Scientist: The target is a DUF600 family protein from Bhargavaea: MDTTNLETTTQQLIETIIESVPADWDKIMFYGENRGERADYFYYFFRKDSPEFLPDAEMHYILDLDPTDYHEQTDKINHLILKLAGEFKALGREPFTTMTLMIDDAGGLDLNYGYDPLPFGRAEDYEMKFTKKYVVPEWKARGGRPEKSAMRRVFELFFK

The starting minibinder is: MEELRRSVDNPRREAEARLIRSPGAYIVEVEVDDKEKRESNIRQYIFRDRDAALEKFEEVAREL

Backbone model:
Amino acid sequence: MDTTNLETTTQQLIETIIESVPADWDKIMFYGENRGERADYFYYFFRKDSPEFLPDAEMHYILDLDPTDYHEQTDKINHLILKLAGEFKALGREPFTTMTLMIDDAGGLDLNYGYDPLPFGRAEDYEMKFTKKYVVPEWKARGGRPEKSAMRRVFELFFK
Amino acid sequence: MEELRRSVDNPRREAEARLIRSPGAYIVEVEVDDKEKRESNIRQYIFRDRDAALEKFEEVAREL
């Protein structure tokens, strides 16, 4: 079976996510959901050689960027998630319900698909568990410190 | 495009490792479908040196 469309869409999604990051970064941690007629996602990125990280939802506010560009990129990313799931179906595969994508600035990639039914809600309902599992350990490994981090306020806002 | 490949398919998993040559790089790609966890995973490792890429390919291929 020809997988060219699947491979092309995966690359487009990866490139679109990378292009949406408005700063020097060395790690992106992305989570997406396919709910059939809609998709939803969030990601975090780490600034290059730093424990500092930002969530995608707050990056335009925190970095004082044009919110119109953020909206357009959000629409494009959600479209590509749905397109990718459709290409699973076109190949006779069960479409994923979740995807987790780790990207580094050396070209490393770790993409994981899950197939369990999603509960009612949105991707952000999983965000606290995701950040505890992936983001916080990476932040600590980079020398992050809760008491002295400028990111403490951001962290407290999202993780209570 | 130069390519090496190793695959396994058993009741627990379906997996494939590939060595892919692209302009300016060698890519080791590992694709795993975990039948018990109902998950699939794709990893890529990028090298400039073919010997380093081949070493990684042999490492991941042993783990399939």

Colleague: Structures and outcomes here are all computed, with each effect judged from a predicted interface and nothing measured in a lab.

Scientist: The first candidate swaps binder Asn41 to Glu and Ile46 to Met, both on the fourth strand. Asn41 hydrogen-bonds to target Asp110 and the Leu111 backbone, while Ile46 rests against target Gly107. What happens?

Colleague: It ranks far lower, with no reliable binding pose predicted. Glu41 would put negative charge beside Asp110, a plausible cause, though Met46 may contribute.

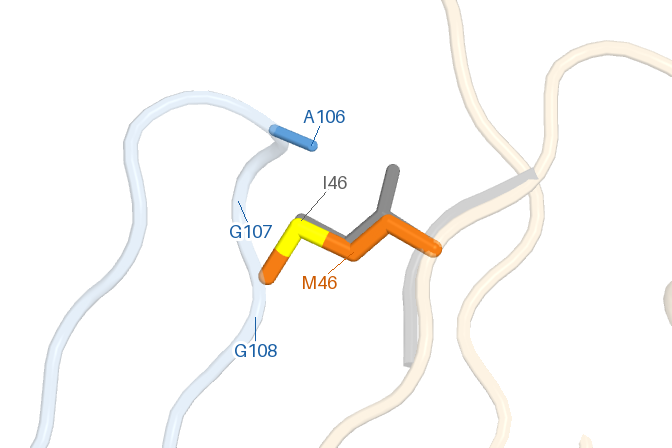
Ile46 to Met, overlaid on the earlier pose near target Ala106, Gly107 and Gly108, with the old side chain gray, the new orange and the target blue. Dashes in these pictures mark polar contacts in a single prediction; a bond that most other predictions lack is treated as absent in the text.

Scientist: Back on the starting design, what about Glu39 to Phe with Gln44 to Val? Glu39 only grazes the target, and Gln44 meets target Leu109 through backbone hydrogen bonding and packing.

Colleague: Computed binding goes up, making this the working design. Val44 keeps those contacts, and Phe39 stays peripheral. Binder Ser40 gains packing with target Tyr113, and Asn41 reaches target Asn112, although binder Arg43 loses its salt bridge to Asp110. Both new residues suit strands, which may help, but neither gets individual credit.

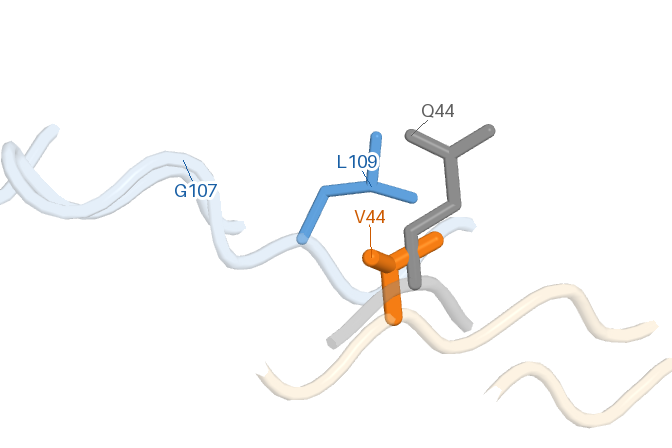
Gln44 to Val, beside target Gly107 and Leu109.

Scientist: And Ile46 to Phe alone, where the binder touches Gly107?

Colleague: That ranks lower. Phe46 still meets Gly107, so the contacts don't explain it; perhaps the ring fits poorly against the target's backbone.

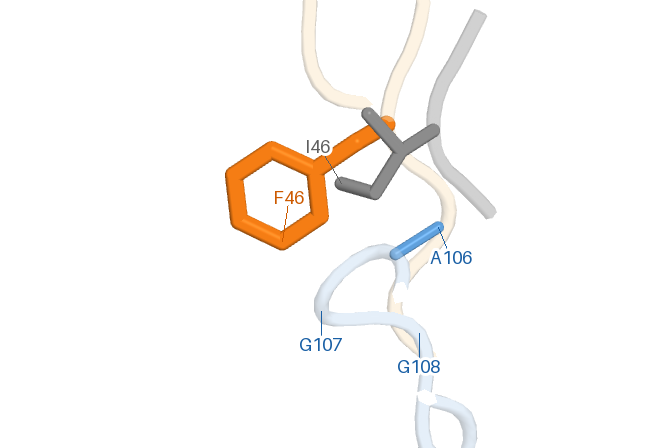
Ile46 to Phe, near target Ala106, Gly107 and Gly108.

Scientist: Suppose Arg38 goes to Gln and Arg43 to Thr. Arg38 forms a salt bridge with target Glu94 and both packs and hydrogen-bonds with Tyr115. Arg43 lies against Asp110.

Colleague: Predicted binding is sharply reduced, and no dependable pose emerges. Both swaps remove positive charge facing acidic target residues, so either could be responsible.

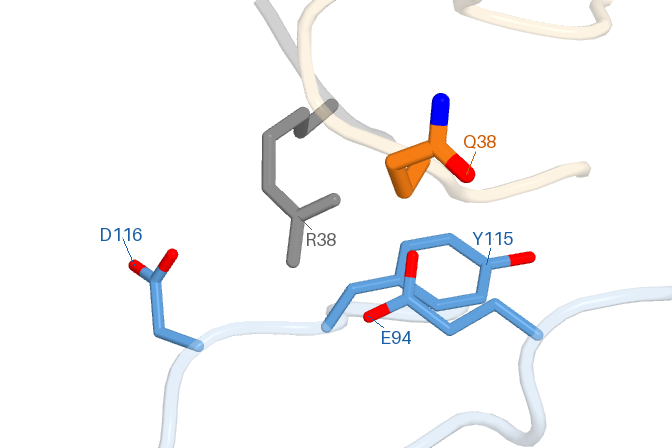
Arg38 to Gln, overlaid on the earlier pose near target Glu94, Tyr115 and Asp116.

Scientist: What if only Arg43, Asp110's neighbor, changes to His?

Colleague: The candidate ranks far lower, without a credible placement. Histidine is shorter and mostly neutral, suggesting that reach and positive charge matter here even without a steady salt bridge.

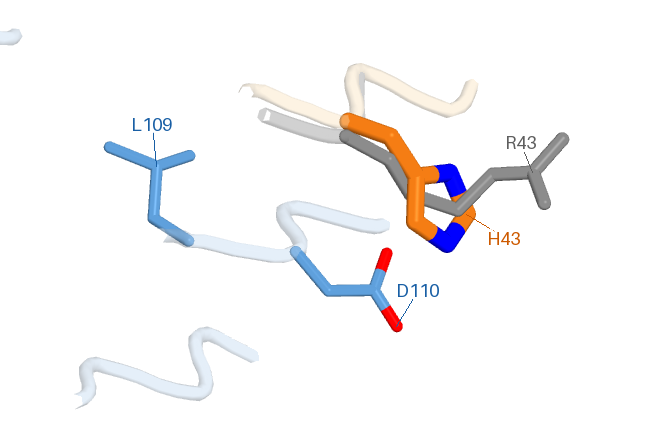
Arg43 to His, beside target Leu109 and Asp110.

Scientist: How about Ser40 to Trp? The serine pairs its backbone with target Tyr113, touches that residue and hydrogen-bonds to Tyr115.

Colleague: Predicted binding is improved, and this becomes the working design. Trp40 keeps the backbone pairing and nestles against target Leu6, Phe88, Arg93 and Tyr113. Binder Asp33 gains a salt bridge to Arg93, and binder Ile42 reaches Tyr113. The large ring probably fills a greasy patch that serine leaves open, outweighing the lost hydrogen bonds to Tyr115 and between Asn41 and Asn112.

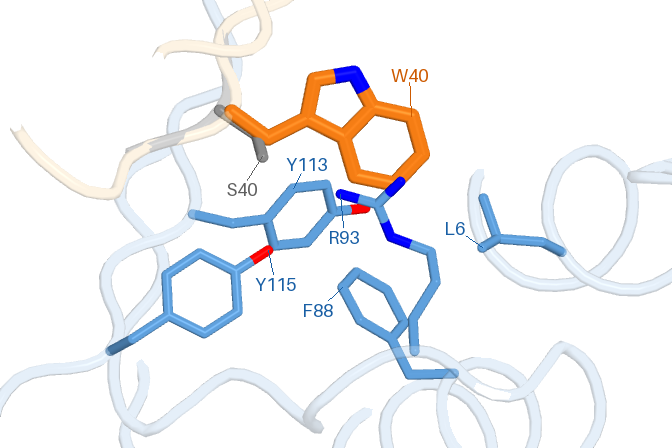
Ser40 to Trp, among target Leu6, Phe88, Arg93, Tyr113 and Tyr115.

Scientist: Next is Asp33 to Glu with Val44 to Ile. Asp33, on the third strand, holds that bridge to Arg93, and Val44 pairs with Leu109.

Colleague: Computed binding goes down steeply, leaving no trustworthy pose. Each swap adds just one carbon. The extra length might upset the bridge or the packing, but the cause is unresolved.

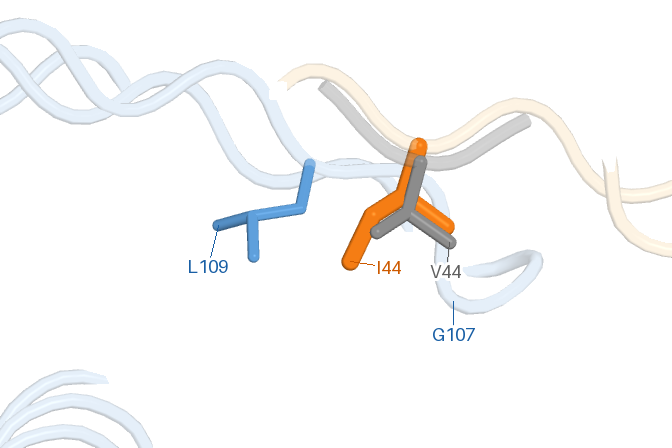
Val44 to Ile, overlaid on the earlier pose near target Gly107 and Leu109.

Scientist: And Glu31 to Asn with Arg43 to Lys? Glu31, on the third strand, has no lasting target contact, while Arg43 leans on Asp110.

Colleague: This ranks higher and is the new working design. Lys43 keeps the packing and forms a salt bridge with Asp110, and Asn41 regains its hydrogen bond to Asn112. Lysine may position its charge better, though Asn31, still out of contact, could help by removing negative charge.

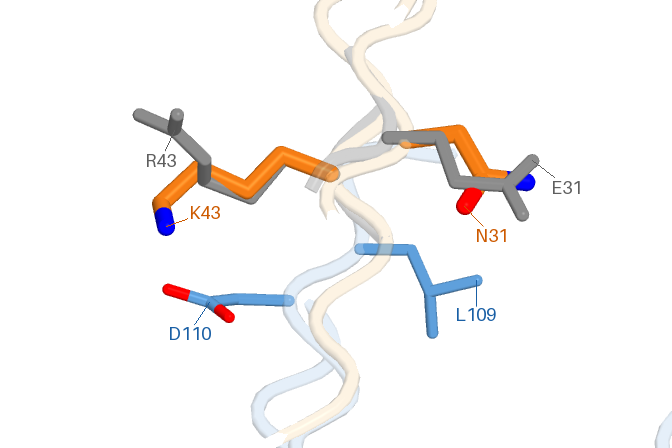
Arg43 to Lys and Glu31 to Asn, with target Leu109 and Asp110.

Scientist: What about Phe39 to Gln with Ile46 to Phe? Phe39 brushes target Asn112, Tyr113 and Tyr115, and Ile46 sits against Gly107.

Colleague: Predicted binding is reduced. Both positions keep their contacts, but Asn41 loses Asn112. Phe46 also ranks lower alone, making it the likelier culprit.

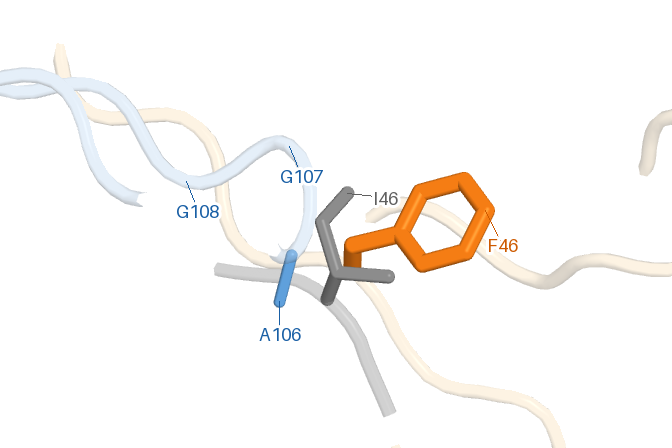
Ile46 to Phe, beside target Ala106, Gly107 and Gly108.

Scientist: Say Val44, Leu109's partner, returns to Gln, and Tyr45, with no consistent target contact, goes to Trp.

Colleague: The ranking is about level, so the working design stays. Gln44 keeps the backbone bonding and packing, and Trp45 finds no steady partner. The Asn41 bond to Asn112 disappears at little apparent cost.

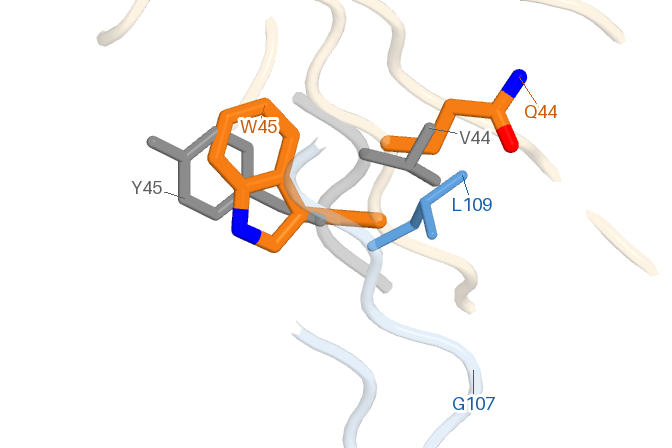
Val44 to Gln and Tyr45 to Trp, with target Gly107 and Leu109.

Scientist: And the same Val44 to Gln beside Leu109, with Arg48 to Pro in a loop that has no regular target contact?

Colleague: Predicted binding is essentially unchanged, and neither swap is kept. Gln44 again holds Leu109, while Pro48 stays uninvolved. Valine therefore seems dispensable, perhaps because glutamine offers the same backbone pairing and enough packing.

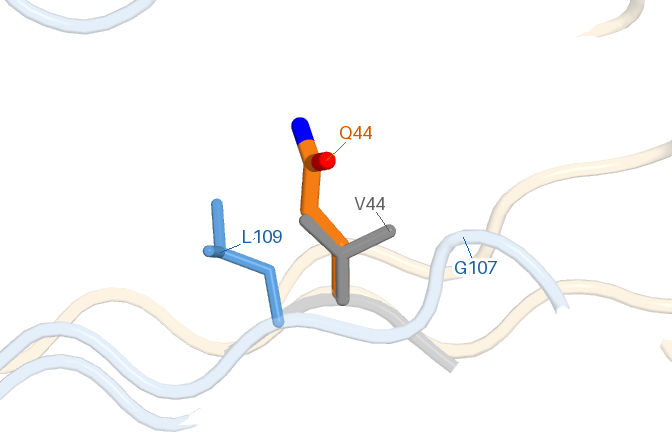
Val44 to Gln, near target Gly107 and Leu109.

Scientist: Consider Ile42 to Met with Lys43 to Phe. Ile42 pairs its backbone with target Leu111 and packs against Leu111 and Tyr113. Lys43 bridges to Asp110.

Colleague: It ranks much lower, with no convincing pose. Phenylalanine cannot form the salt bridge, and flexible methionine may pack less firmly, but their effects can't be separated.

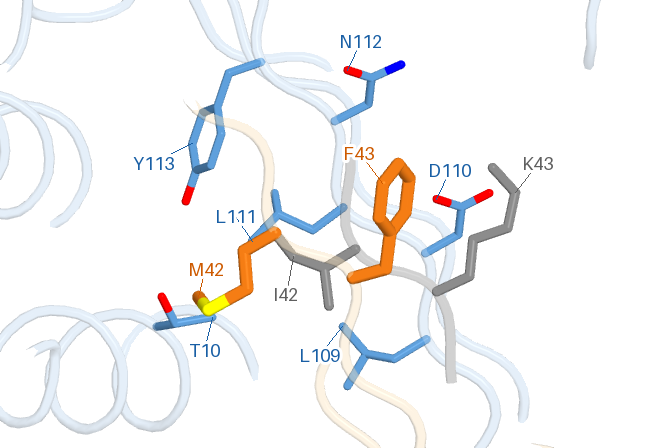
Ile42 to Met and Lys43 to Phe, with target Thr10, Leu109, Asp110, Leu111, Asn112 and Tyr113.

Scientist: What of Trp40 to Leu with Lys43 to Trp? Those are the residues covering the Phe88 patch and bridging to Asp110.

Colleague: Computed binding falls a long way, and the placement becomes uncertain. Leucine would cover less of the patch, and tryptophan brings no charge for Asp110. Either could hurt.

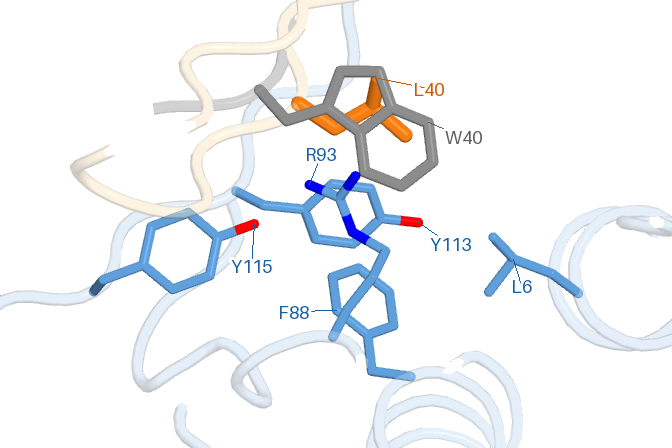
Trp40 to Leu, overlaid on the earlier pose among target Leu6, Phe88, Arg93, Tyr113 and Tyr115.

Scientist: And Asp33 to Trp with Lys43 to Ile, replacing the partners of target Arg93 and Asp110?

Colleague: The ranking drops far down, with no settled pose. Hydrophobic side chains can make neither salt bridge, a likely reason, though Asp33's own share is unknown.

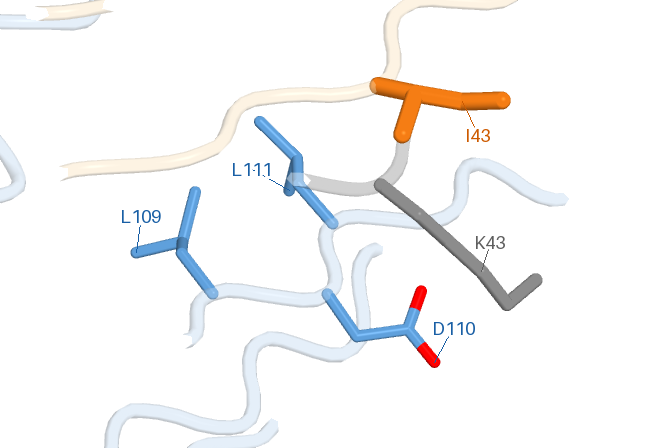
Lys43 to Ile, beside target Leu109, Asp110 and Leu111.

Scientist: How does Arg38 to Ala fare alone? The arginine bridges to Glu94 and lies along Tyr115.

Colleague: Predicted binding is greatly reduced, and no reliable arrangement appears. Alanine lacks both charge and reach, suggesting that Arg38 anchors this end of the strand.

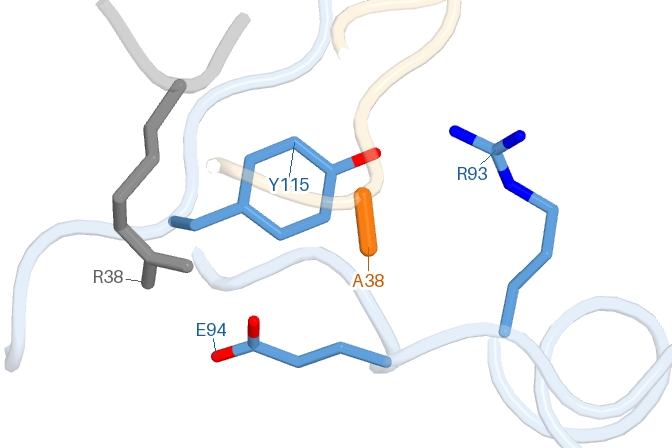
Arg38 to Ala, overlaid on the earlier pose near target Arg93, Glu94 and Tyr115.

Scientist: What about Trp40 to Glu with Ile46 to Leu? Trp40 touches Leu6, Phe88, Arg93 and Tyr113, and Ile46 touches Gly107.

Colleague: That ranks far lower. Glu40 keeps Tyr113 and forms a salt bridge with Arg93, but leaves Leu6 and Phe88 uncovered. Asp33 loses its own bridge, Arg38 slips off Tyr115, and Ile42 off Tyr113. Asn41 gains packing with Asn112, and Leu46 still meets Gly107. The new charge pair probably can't repay the lost packing, although Leu46 may share the blame.

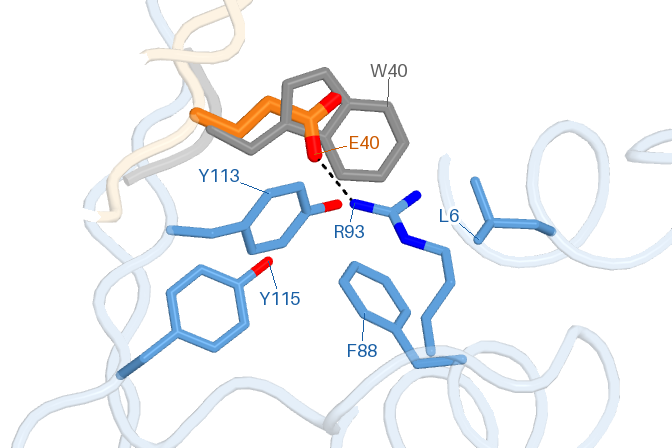
Trp40 to Glu, among target Leu6, Phe88, Arg93, Tyr113 and Tyr115.

Scientist: And Arg38 to Leu, at the position meeting Glu94 and Tyr115?

Colleague: Computed binding goes down heavily, without a dependable pose. As with alanine, the charge is gone, and hydrophobic bulk apparently cannot replace it.

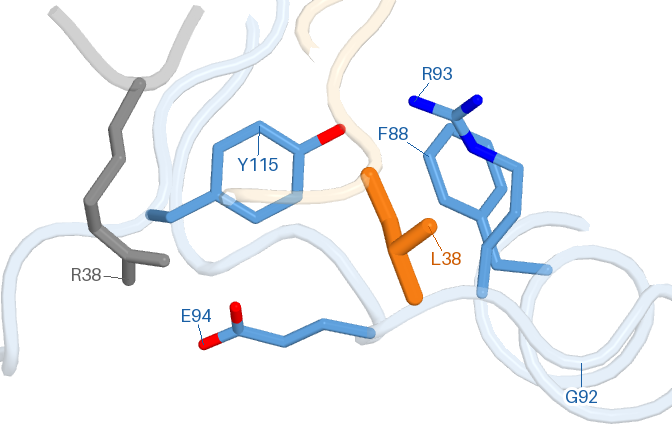
Arg38 to Leu, overlaid on the earlier pose near target Phe88, Gly92, Arg93, Glu94 and Tyr115.

Scientist: Which design comes out best?

Colleague: The working design carrying Asn31, Phe39, Trp40, Lys43 and Val44. It ranks far above the start, with a confidently predicted interface: MEELRRSVDNPRREAEARLIRSPGAYIVEVNVDDKEKRFWNIKVYIFRDRDAALEKFEEVAREL

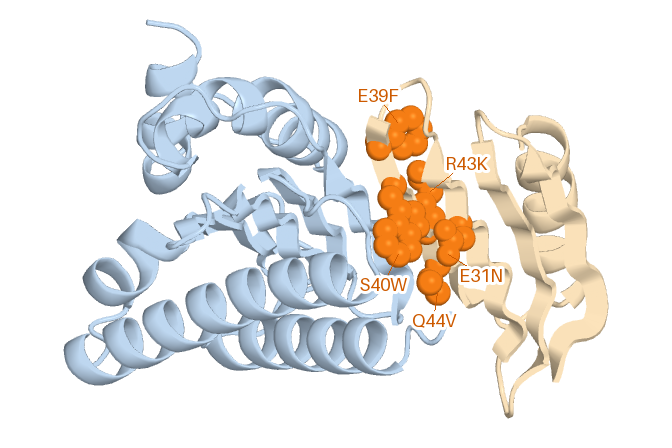
The whole final complex, with the target pale blue, the binder pale orange and side chains that differ from the start as orange spheres.

Scientist: So what does this target want from a binder?

Colleague: The predictions favor a strand whose backbone at positions 40, 42 and 44 pairs with target Tyr113, Leu111 and Leu109. They favor a large aromatic, tryptophan, at 40 to cover Leu6 and Phe88, arginine at 38 for Glu94, and a long positive side chain at 43 for Asp110, with lysine in the best design. Binder Asp33 opposite Arg93, hydrogen-bonding Asn41 and hydrophobic Ile42 look worth keeping, though none is changed alone. Position 44 accepts valine or glutamine, and 46 prefers isoleucine to phenylalanine. Above all, the predictions argue against removing the positive charge at 38 or 43 and, less certainly, against shrinking Trp40 or placing an acid at 41.